The target is a globin-sensor domain-containing protein from Rotaria, possibly a single domain of it.

Target sequence: MIMAEHIDNDRLQNEIHYRFDYFSKLINFTTEAVTALNTFASAALPVIPDIVDSVYRKVFQYDDTKNYFIIHNENLSLESAPVAYRRDMLSGYFKRVLLQREWANEFLAYISTVGRMHTNKSLLIEAVWSNESLGGNIKRSILLALNKVFRIQSDLFLMDYLESSQDNSSTPTTFHEKGKCICS

Starting binder, a 68-residue minibinder: SEIRERVRRVAAAHERGELSDRRLFRFLSSLSSSELKLFGKVLGELGIPDESEAVFPYDMAVINRFLN

Predicted complex (target, then binder):
């Protein structure tokens, strides 16, 4: 009879590193996956601006969704300096995910601020598949790693939902995180 | 009015470094679409520049809402 490993549910719900360690073992996210992402990085970096352009073009296609981005009651276009800066922030997110070697607490907090963006997944998969300089085995490894990253992001996002559901009748938990590393 | 005050308090707390980007994004993700748009207007009312750290979690919440 095999005894199940004990998991501390309070830590699982409140400690991002504890949750990541648990979930990464569950889905077999290892240094092999990180290495695959880092291998893809040099091929992906030149096309990341195009991926970000695709995301923002969709948002700006309709005035209703575009109006969410108007903060200072000014007329914005995709080419305006405020929008260009904000697009660079998203580009920085993609670059960091591919280049990050150590997945520690600060980085885990960082990647949980983007949520589940299925459009981004499809565009990255297409970028891997269409690359002519990567071998088939390497492409397979990169695609598996990307899938695991998206599963980790979904789990970290779900972590907050579970906390919210449990806390309807209790004092809100205040977490002060120093996770800021977005450089343009 | 009650939701506007709550939104303003959250935005101000984040600007003071008392609320993390992750907690801000989580709060924004729980809002209705009209409340989310109100948060954007409150950022403008508080004079928060487009280059502020608060703008990235807000942009991600909007994108996630519509391009999920």
């Amino acid at each position: 009879m095999i005894m199940a490993e004990h998991i501390d549910n309070d830590r699982l719900q409140n400690e991002i590193h504890y949750r990541f360690d648990y979930f990464s073992k569950l889905i077999n996210f290892t240094t092999e996956a990180v290495t695959a992402l880092n291998t893809f990085a040099s091929a992906a970096l030149p096309v990341i601006p195009d991926i970000v352009d695709s995301v923002y073009r969709k948002v700006f296609q309709y005035d209703d969704t575009k109006n969410y981005f108007i903060i200072h009651n000014e007329n914005l276009s995709l080419e305006s300096a405020p929008v260009a800066y904000r697009r660079d922030m998203l580009s920085g997110y993609f670059k960091r995910v591919l280049l990050q070697r150590e997945w520690a607490n600060e980085f885990l907090a960082y990647i949980s601020t983007v949520g589940r963006m299925h459009t981004n997944k499809s565009l990255l998969i297409e970028a891997v598949w269409s690359n002519e300089s990567l071998g088939g085995n390497i492409k397979r490894s990169i695609l598996l790693a990307l899938n695991k990253v998206f599963r980790i992001q979904s789990d970290l996002f779900l972590m907050d939902y579970l906390e919210s559901s449990q806390d309807n009748s209790s004092t809100p938990t205040t977490f002060h995180e120093k996770g800021k590393c977005i450089c343009s | 009015s009650e939701i506007r005050e709550r939104v303003r308090r959250v935005a101000a707390a984040h600007e003071r470094g008392e609320l993390s980007d992750r907690r801000l994004f989580r709060f924004l993700s729980s809002l209705s679409s009209s409340e989310l748009k109100l948060f954007g207007k409150v950022l403008g009312e508080l004079g928060i520049p487009d280059e502020s750290e608060a703008v990235f979690p807000y942009d991600m919440a909007v994108i996630n809402r519509f391009l999920n």

All structures and binding outcomes here are computed by a model; none is measured.

The first variant, R26A/V55E, scores far below the starting design and is dropped. Before the swaps, binder R26 in helix 2 lies against target D160, and binder V55 in helix 4 rests on target I71 and R86. The variant cannot be placed reliably, so its contacts are unknown. Removing a positive charge beside an aspartate and putting a carboxylate into a partly nonpolar site could each be costly.

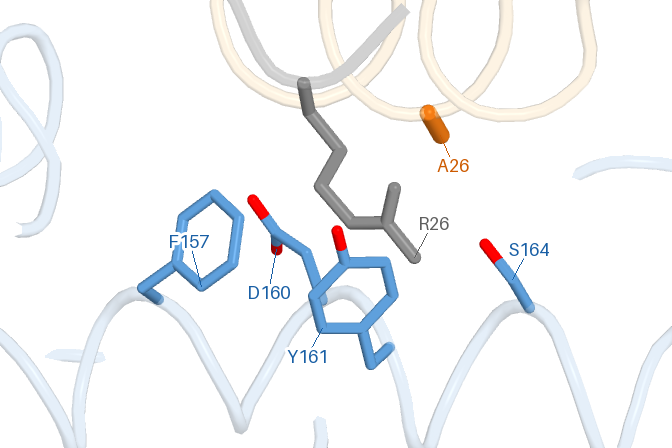
R26A, overlaid on the earlier pose near target F157, D160 and Y161, with the old side chain gray, the new one orange and target residues blue. Dashes in these pictures mark polar contacts in a single prediction; a bond that most other predictions lack is treated as absent in the text.

E18M/E51I is predicted to bind more weakly than the starting design. Binder loop position 18 makes no lasting target contact with either side chain. Loop residue E51 touches target Y85; isoleucine keeps that contact, reaches target P82 and adds a backbone hydrogen bond to Y85. Elsewhere, binder R22 loses its hydrogen bond to target S112, and binder I63 leaves target F69. These losses may outweigh the local gains.

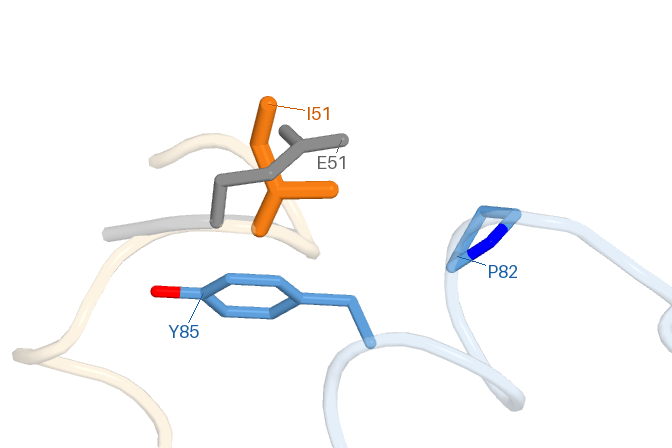
E51I beside target P82 and Y85.

F25M is predicted to be tolerated, but offers no gain and is not kept. In binder helix 2, the phenylalanine covers target T113, V114, G115 and F157, whereas methionine reaches only F157. Binder N64 also moves its hydrogen bond from the backbone of target R116 to that of V114. The ring's wider footprint appears dispensable.

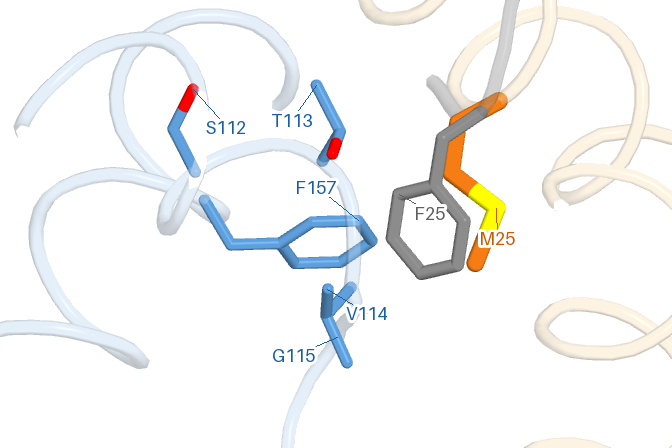
F25M with target S112 through G115 and F157.

For R22Y/F56V, the predicted effect is strongly negative. Binder R22 in helix 2 contacts target I16, hydrogen-bonds to S112 and forms a salt bridge with D160. Binder F56 in helix 4 sits among target M89, L90, Y93 and V114. The model finds no dependable arrangement for the variant. Tyrosine cannot supply the charge and valine has much less nonpolar surface than phenylalanine, so either swap could be responsible.

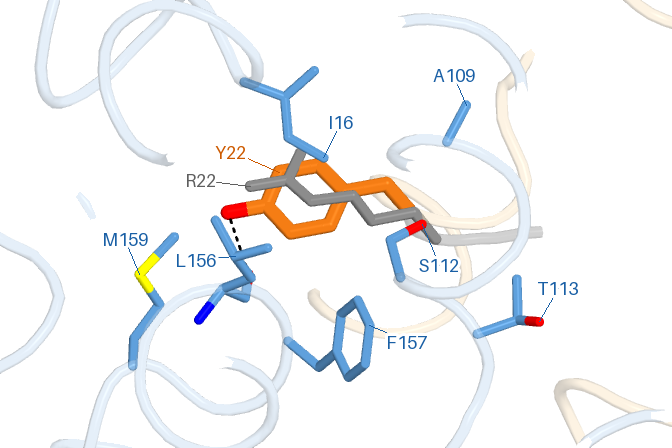
R22Y near target I16, S112, T113 and F157.

R23E/D59S is predicted to weaken binding greatly. Binder R23 in helix 2 only grazes target F175, while binder D59 in helix 4 lies against target F69 and forms a salt bridge with R86. The variant's placement is too uncertain to show new contacts. Loss of the salt bridge is a plausible cause, although the charge reversal at position 23 may contribute.

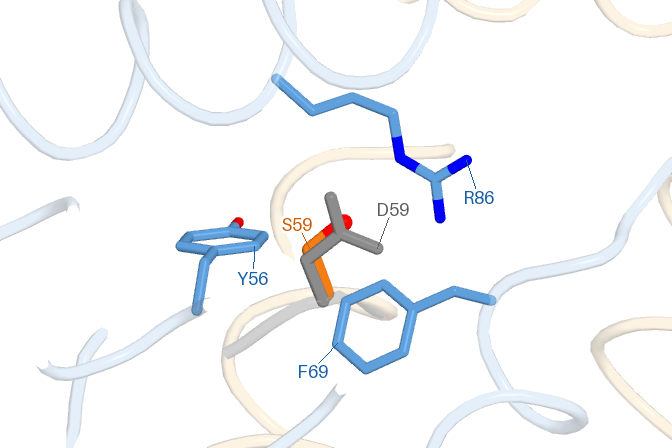
D59S, overlaid on the earlier pose, with target Y56, F69 and R86.

K37R/P57L scores above the starting design and becomes the best design so far. In binder helix 3, K37 simply rests on target Y68; arginine also meets target N67 and hydrogen-bonds to the backbones of N67 and I70. Binder L57 only brushes target T113 and V114, though replacing proline may alter helix 4. The binder shifts, bringing its Y58 against target I71 and its D59 into a hydrogen bond with target Y56, while some contacts from helices 2 and 3 lapse. Neither swap can be credited alone.

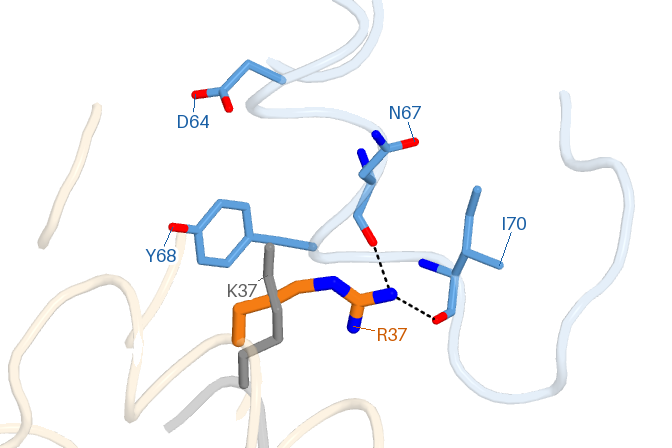
K37R with target N67, Y68 and I70.

D21N/M60R is predicted to be damaging relative to that design. Binder position 21 in helix 2 skims target T113 either way. Binder M60 in helix 4 lies on the nonpolar target residues L90 and V114; arginine keeps L90 and hydrogen-bonds to the backbones of V114 and R116. Those bonds may not repay the cost of partly burying a charge. Binder S20 and R22 also lose contacts among target M159, Y161 and E163.

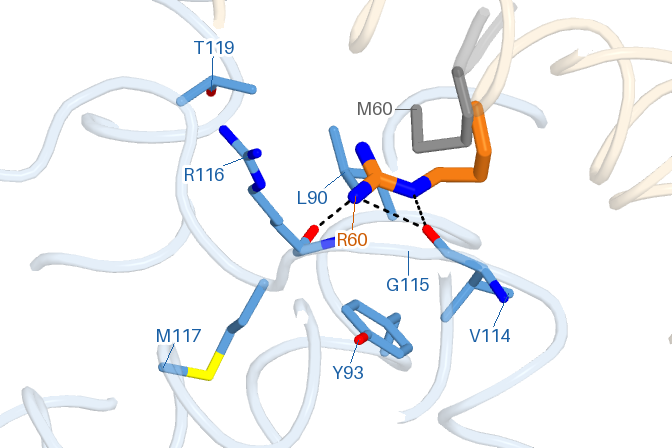
M60R among target L90, Y93, V114 and R116.

D50N/L67I leaves predicted binding about the same and is not adopted. Binder loop residue D50 forms a salt bridge with target R86 but sits near the negatively charged E74. Asparagine hydrogen-bonds to R86 instead, perhaps trading some attraction for less repulsion. At the end of helix 4, binder I67 retains leucine's contacts with target K58 and V59 and exchanges target V55 for T119.

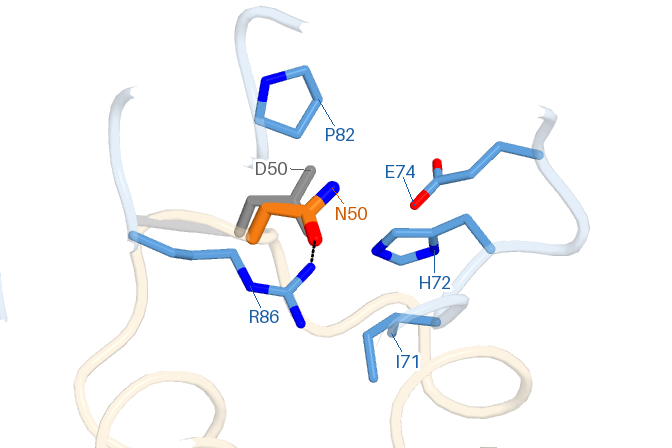
D50N near target E74, P82 and R86.

D21L/V55D scores far below the best design so far. Binder D21 has only a glancing contact with target T113, and binder V55 lies against target R86. No trustworthy complex emerges for the variant. An acid beside R86 might look attractive, yet both variants with an acid at position 55 fare very badly. This suggests a need for a nonpolar side chain, though each includes a second swap.

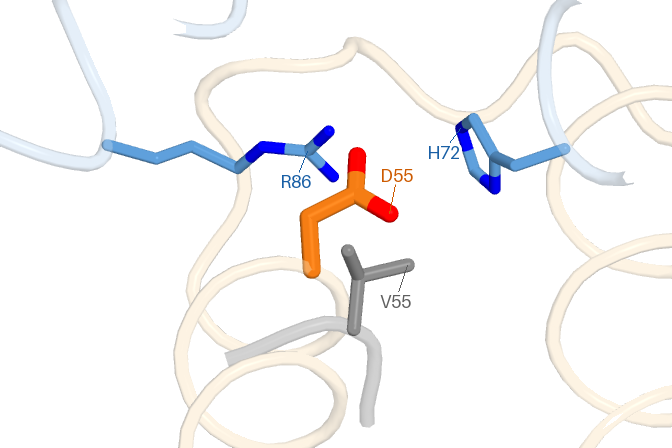
V55D beside target H72 and R86.

The predicted effect of R37V/Y58F is negative. Binder V37 still touches target Y68 but cannot make arginine's hydrogen bonds to the backbones of N67 and I70. In helix 4, binder F58 keeps its ring against target Y68 and I71 but lacks the hydroxyl that bonds to the Y68 backbone. The binder shifts, and its S20 and R22 lose contacts around target Y161. Losing the polar links from positions 37 and 58 together may loosen its register.

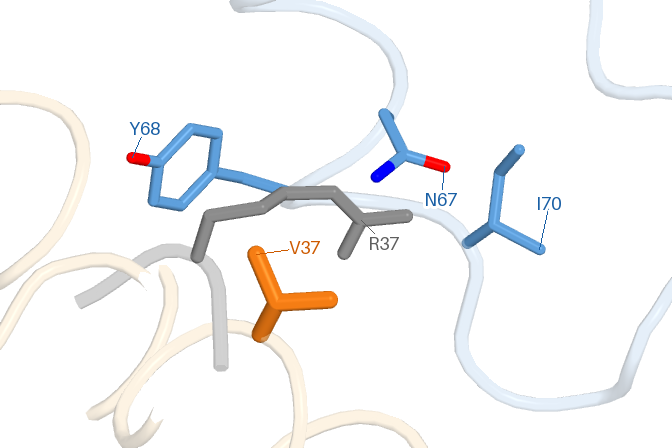
R37V with target N67, Y68 and I70.

N68T scores about level with the best design so far, which stays unchanged. The binder's terminal asparagine leans on target H118, while threonine only skims target T119 and S122. Nearby, binder N64 gains a contact with target M117, and binder L67 a backbone hydrogen bond to target T119. These small rearrangements may cancel out.

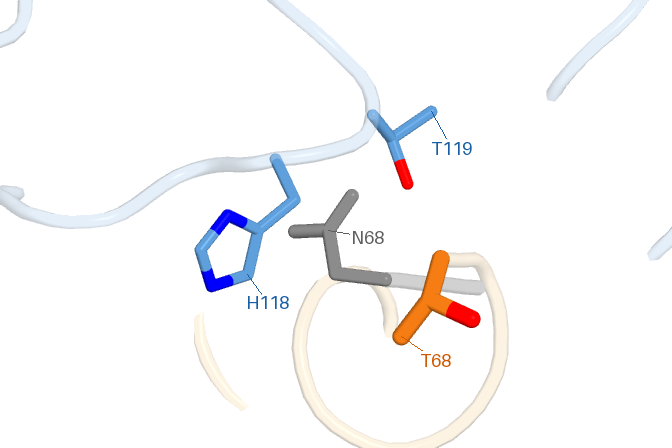
N68T beside target H118 and T119.

V62L is predicted to strengthen binding and is carried forward. This position in binder helix 4 faces target Y68 and F69 before and after the swap. Leucine is one carbon larger and reaches farther, so it probably fills the space against these rings more completely. Binder V55 also regains contact with target I71, while binder S33 gives up a backbone hydrogen bond to target Y68.

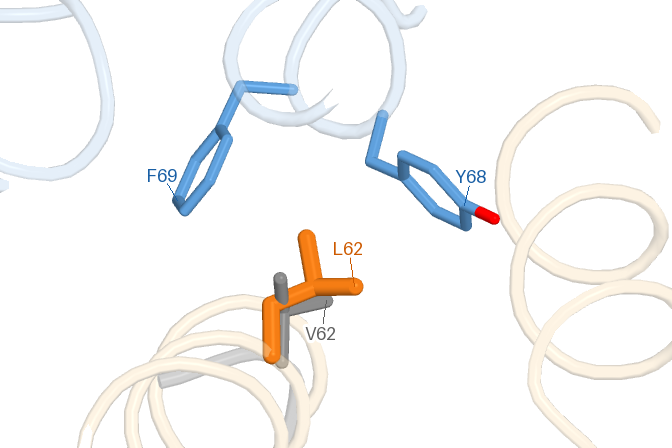
V62L against target Y68 and F69.

A12E has an essentially neutral predicted effect and is not retained. Position 12 lies in binder helix 1, where neither alanine nor glutamate makes a persistent target contact. The hydrogen bond from binder S20 to target E163 disappears without evident cost. Distance from the interface probably explains why the added charge matters so little.

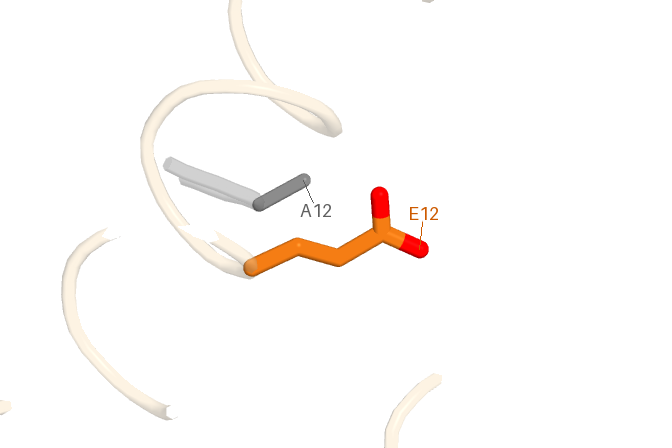
A12E, with no target residue near enough to draw.

S20R/D50E is predicted to bind more tightly and becomes the best design so far. Both positions are in binder loops. At position 20, arginine replaces serine's hydrogen bond to target E163 with a salt bridge. At position 50, the longer glutamate keeps the salt bridge with target R86 and the contact with P82, and now reaches target I71 and H72, although E74 remains close. Charge pairing, added reach or both could account for the gain.

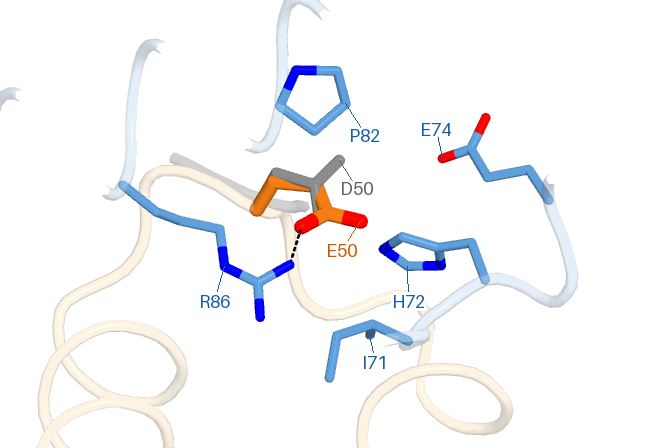
D50E among target I71, H72, E74, P82 and R86.

R20N/L62F is predicted to be severely damaging. Binder N20 loses the salt bridge with target E163 and finds no stable replacement. Binder F62 stays on target Y68 but leaves F69 for V59 and T65, and binder F66 loses target F69 as well. The rigid ring may be too bulky for the space leucine fills, but its effect cannot be separated from the lost charge pair.

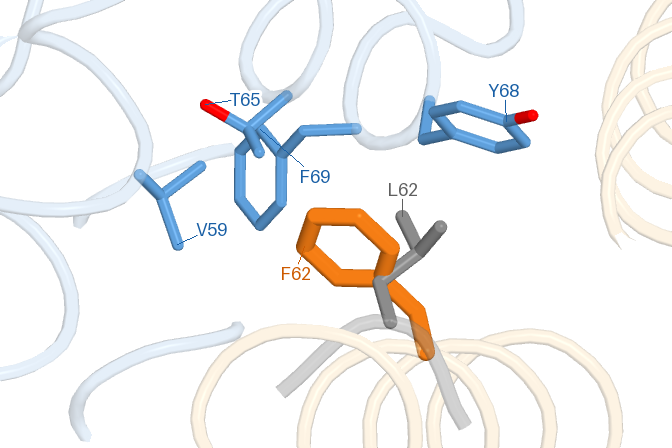
L62F with target V59, T65, Y68 and F69.

R37F is predicted to be tolerated, with no clear gain, so arginine stays. Binder F37 lies against target N67 and Y68 but cannot hydrogen-bond to the backbones of N67 and I70. Those bonds therefore seem replaceable by contact from a large ring. The earlier R37V/Y58F result may thus reflect valine's small size or the missing hydroxyl at binder position 58.

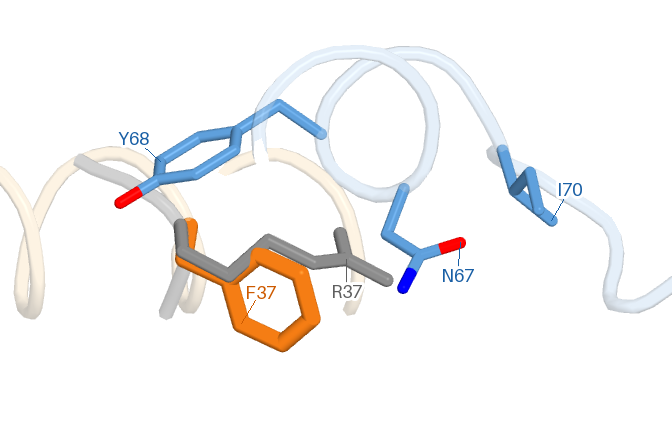
R37F beside target N67, Y68 and I70.

F56M scores below the best design so far. Binder F56 rests on target M89 and L90; methionine keeps M89 but exchanges L90 for Y93, which binder M60 now touches too. As a lone swap, it suggests that nonpolar character is not enough here. A broad, rigid ring probably fits this patch better than a flexible chain does.

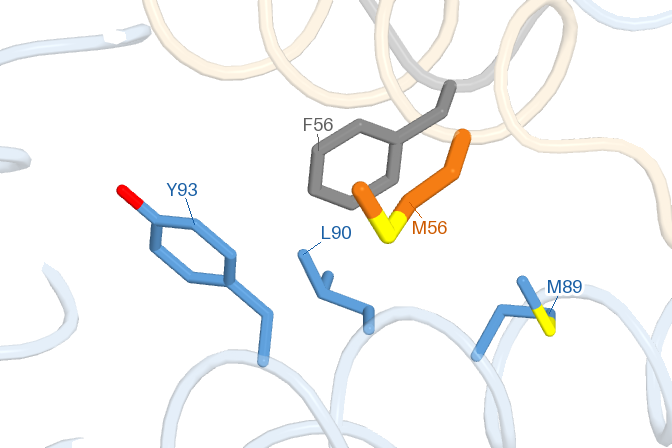
F56M among target M89, L90 and Y93.

A12E/D59S is predicted to bind much more weakly. Binder position 12 remains away from the target. Binder S59 still touches target F69 but loses aspartate's salt bridge with target R86 and hydrogen bond to target Y56, and binder V55 also parts from R86. Since A12E alone is neutral in a closely related design, D59S is very likely responsible, consistent with R23E/D59S.

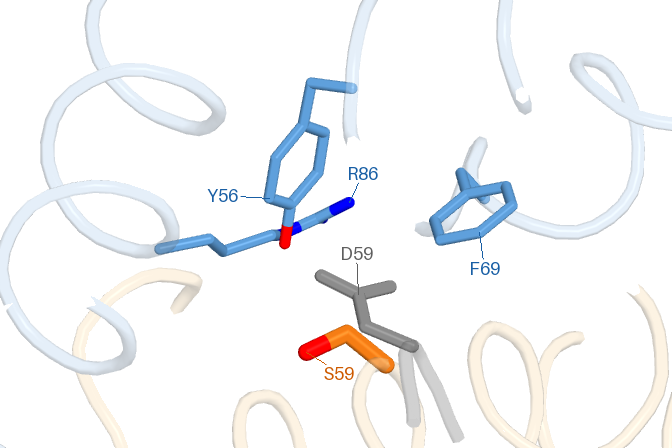
D59S near target Y56, F69 and R86.

The best design overall carries S20R/K37R/D50E/P57L/V62L. It scores far above the starting design, and its interface is predicted with confidence.

Final sequence: SEIRERVRRVAAAHERGELRDRRLFRFLSSLSSSELRLFGKVLGELGIPEESEAVFLYDMALINRFLN

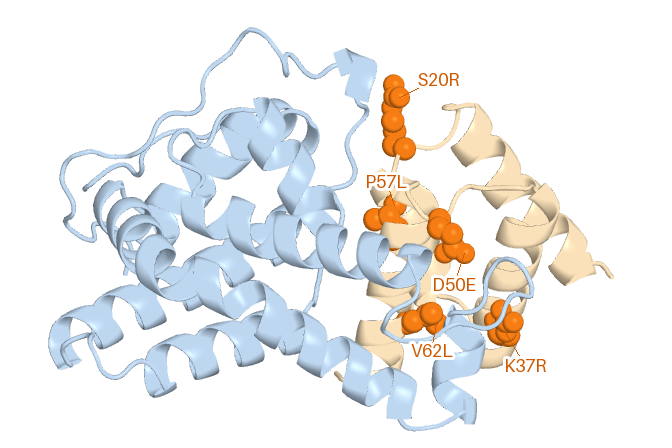
The final complex, with the target pale blue, the binder pale orange and side chains that differ from the start as orange spheres.

The predictions favor a binder whose helix 4 carries the interface, with nonpolar side chains surrounding a well-placed acid. Binder D59 should stay paired with target R86 and Y56. Binder position 56 does best as phenylalanine against target M89 and L90, and position 62 as leucine against target Y68 and F69. Paired swaps suggest, less firmly, keeping binder V55 and M60 nonpolar and retaining the hydroxyl of binder Y58.

Around this core, the predictions favor a large side chain at binder position 37, either arginine or phenylalanine, against target Y68; binder L57 is supported only together with R37. They also favor long, complementary charges in the loops, with binder R20 facing target E163 and binder E50 facing target R86, again a gain seen only as a pair. Binder positions 12, 25 and 68 accept the swaps tried without benefit.

The clearest swaps to avoid are serine at binder position 59 and methionine at 56. Acids at 55, valine at 56, arginine at 60, phenylalanine at 62 and removal of the arginines at 20, 22 or 26 are also suspect, though each appears only alongside another swap. Extra hydrogen bonds or contacts do not by themselves improve predicted binding; the size, shape and charge of a side chain appear to matter more.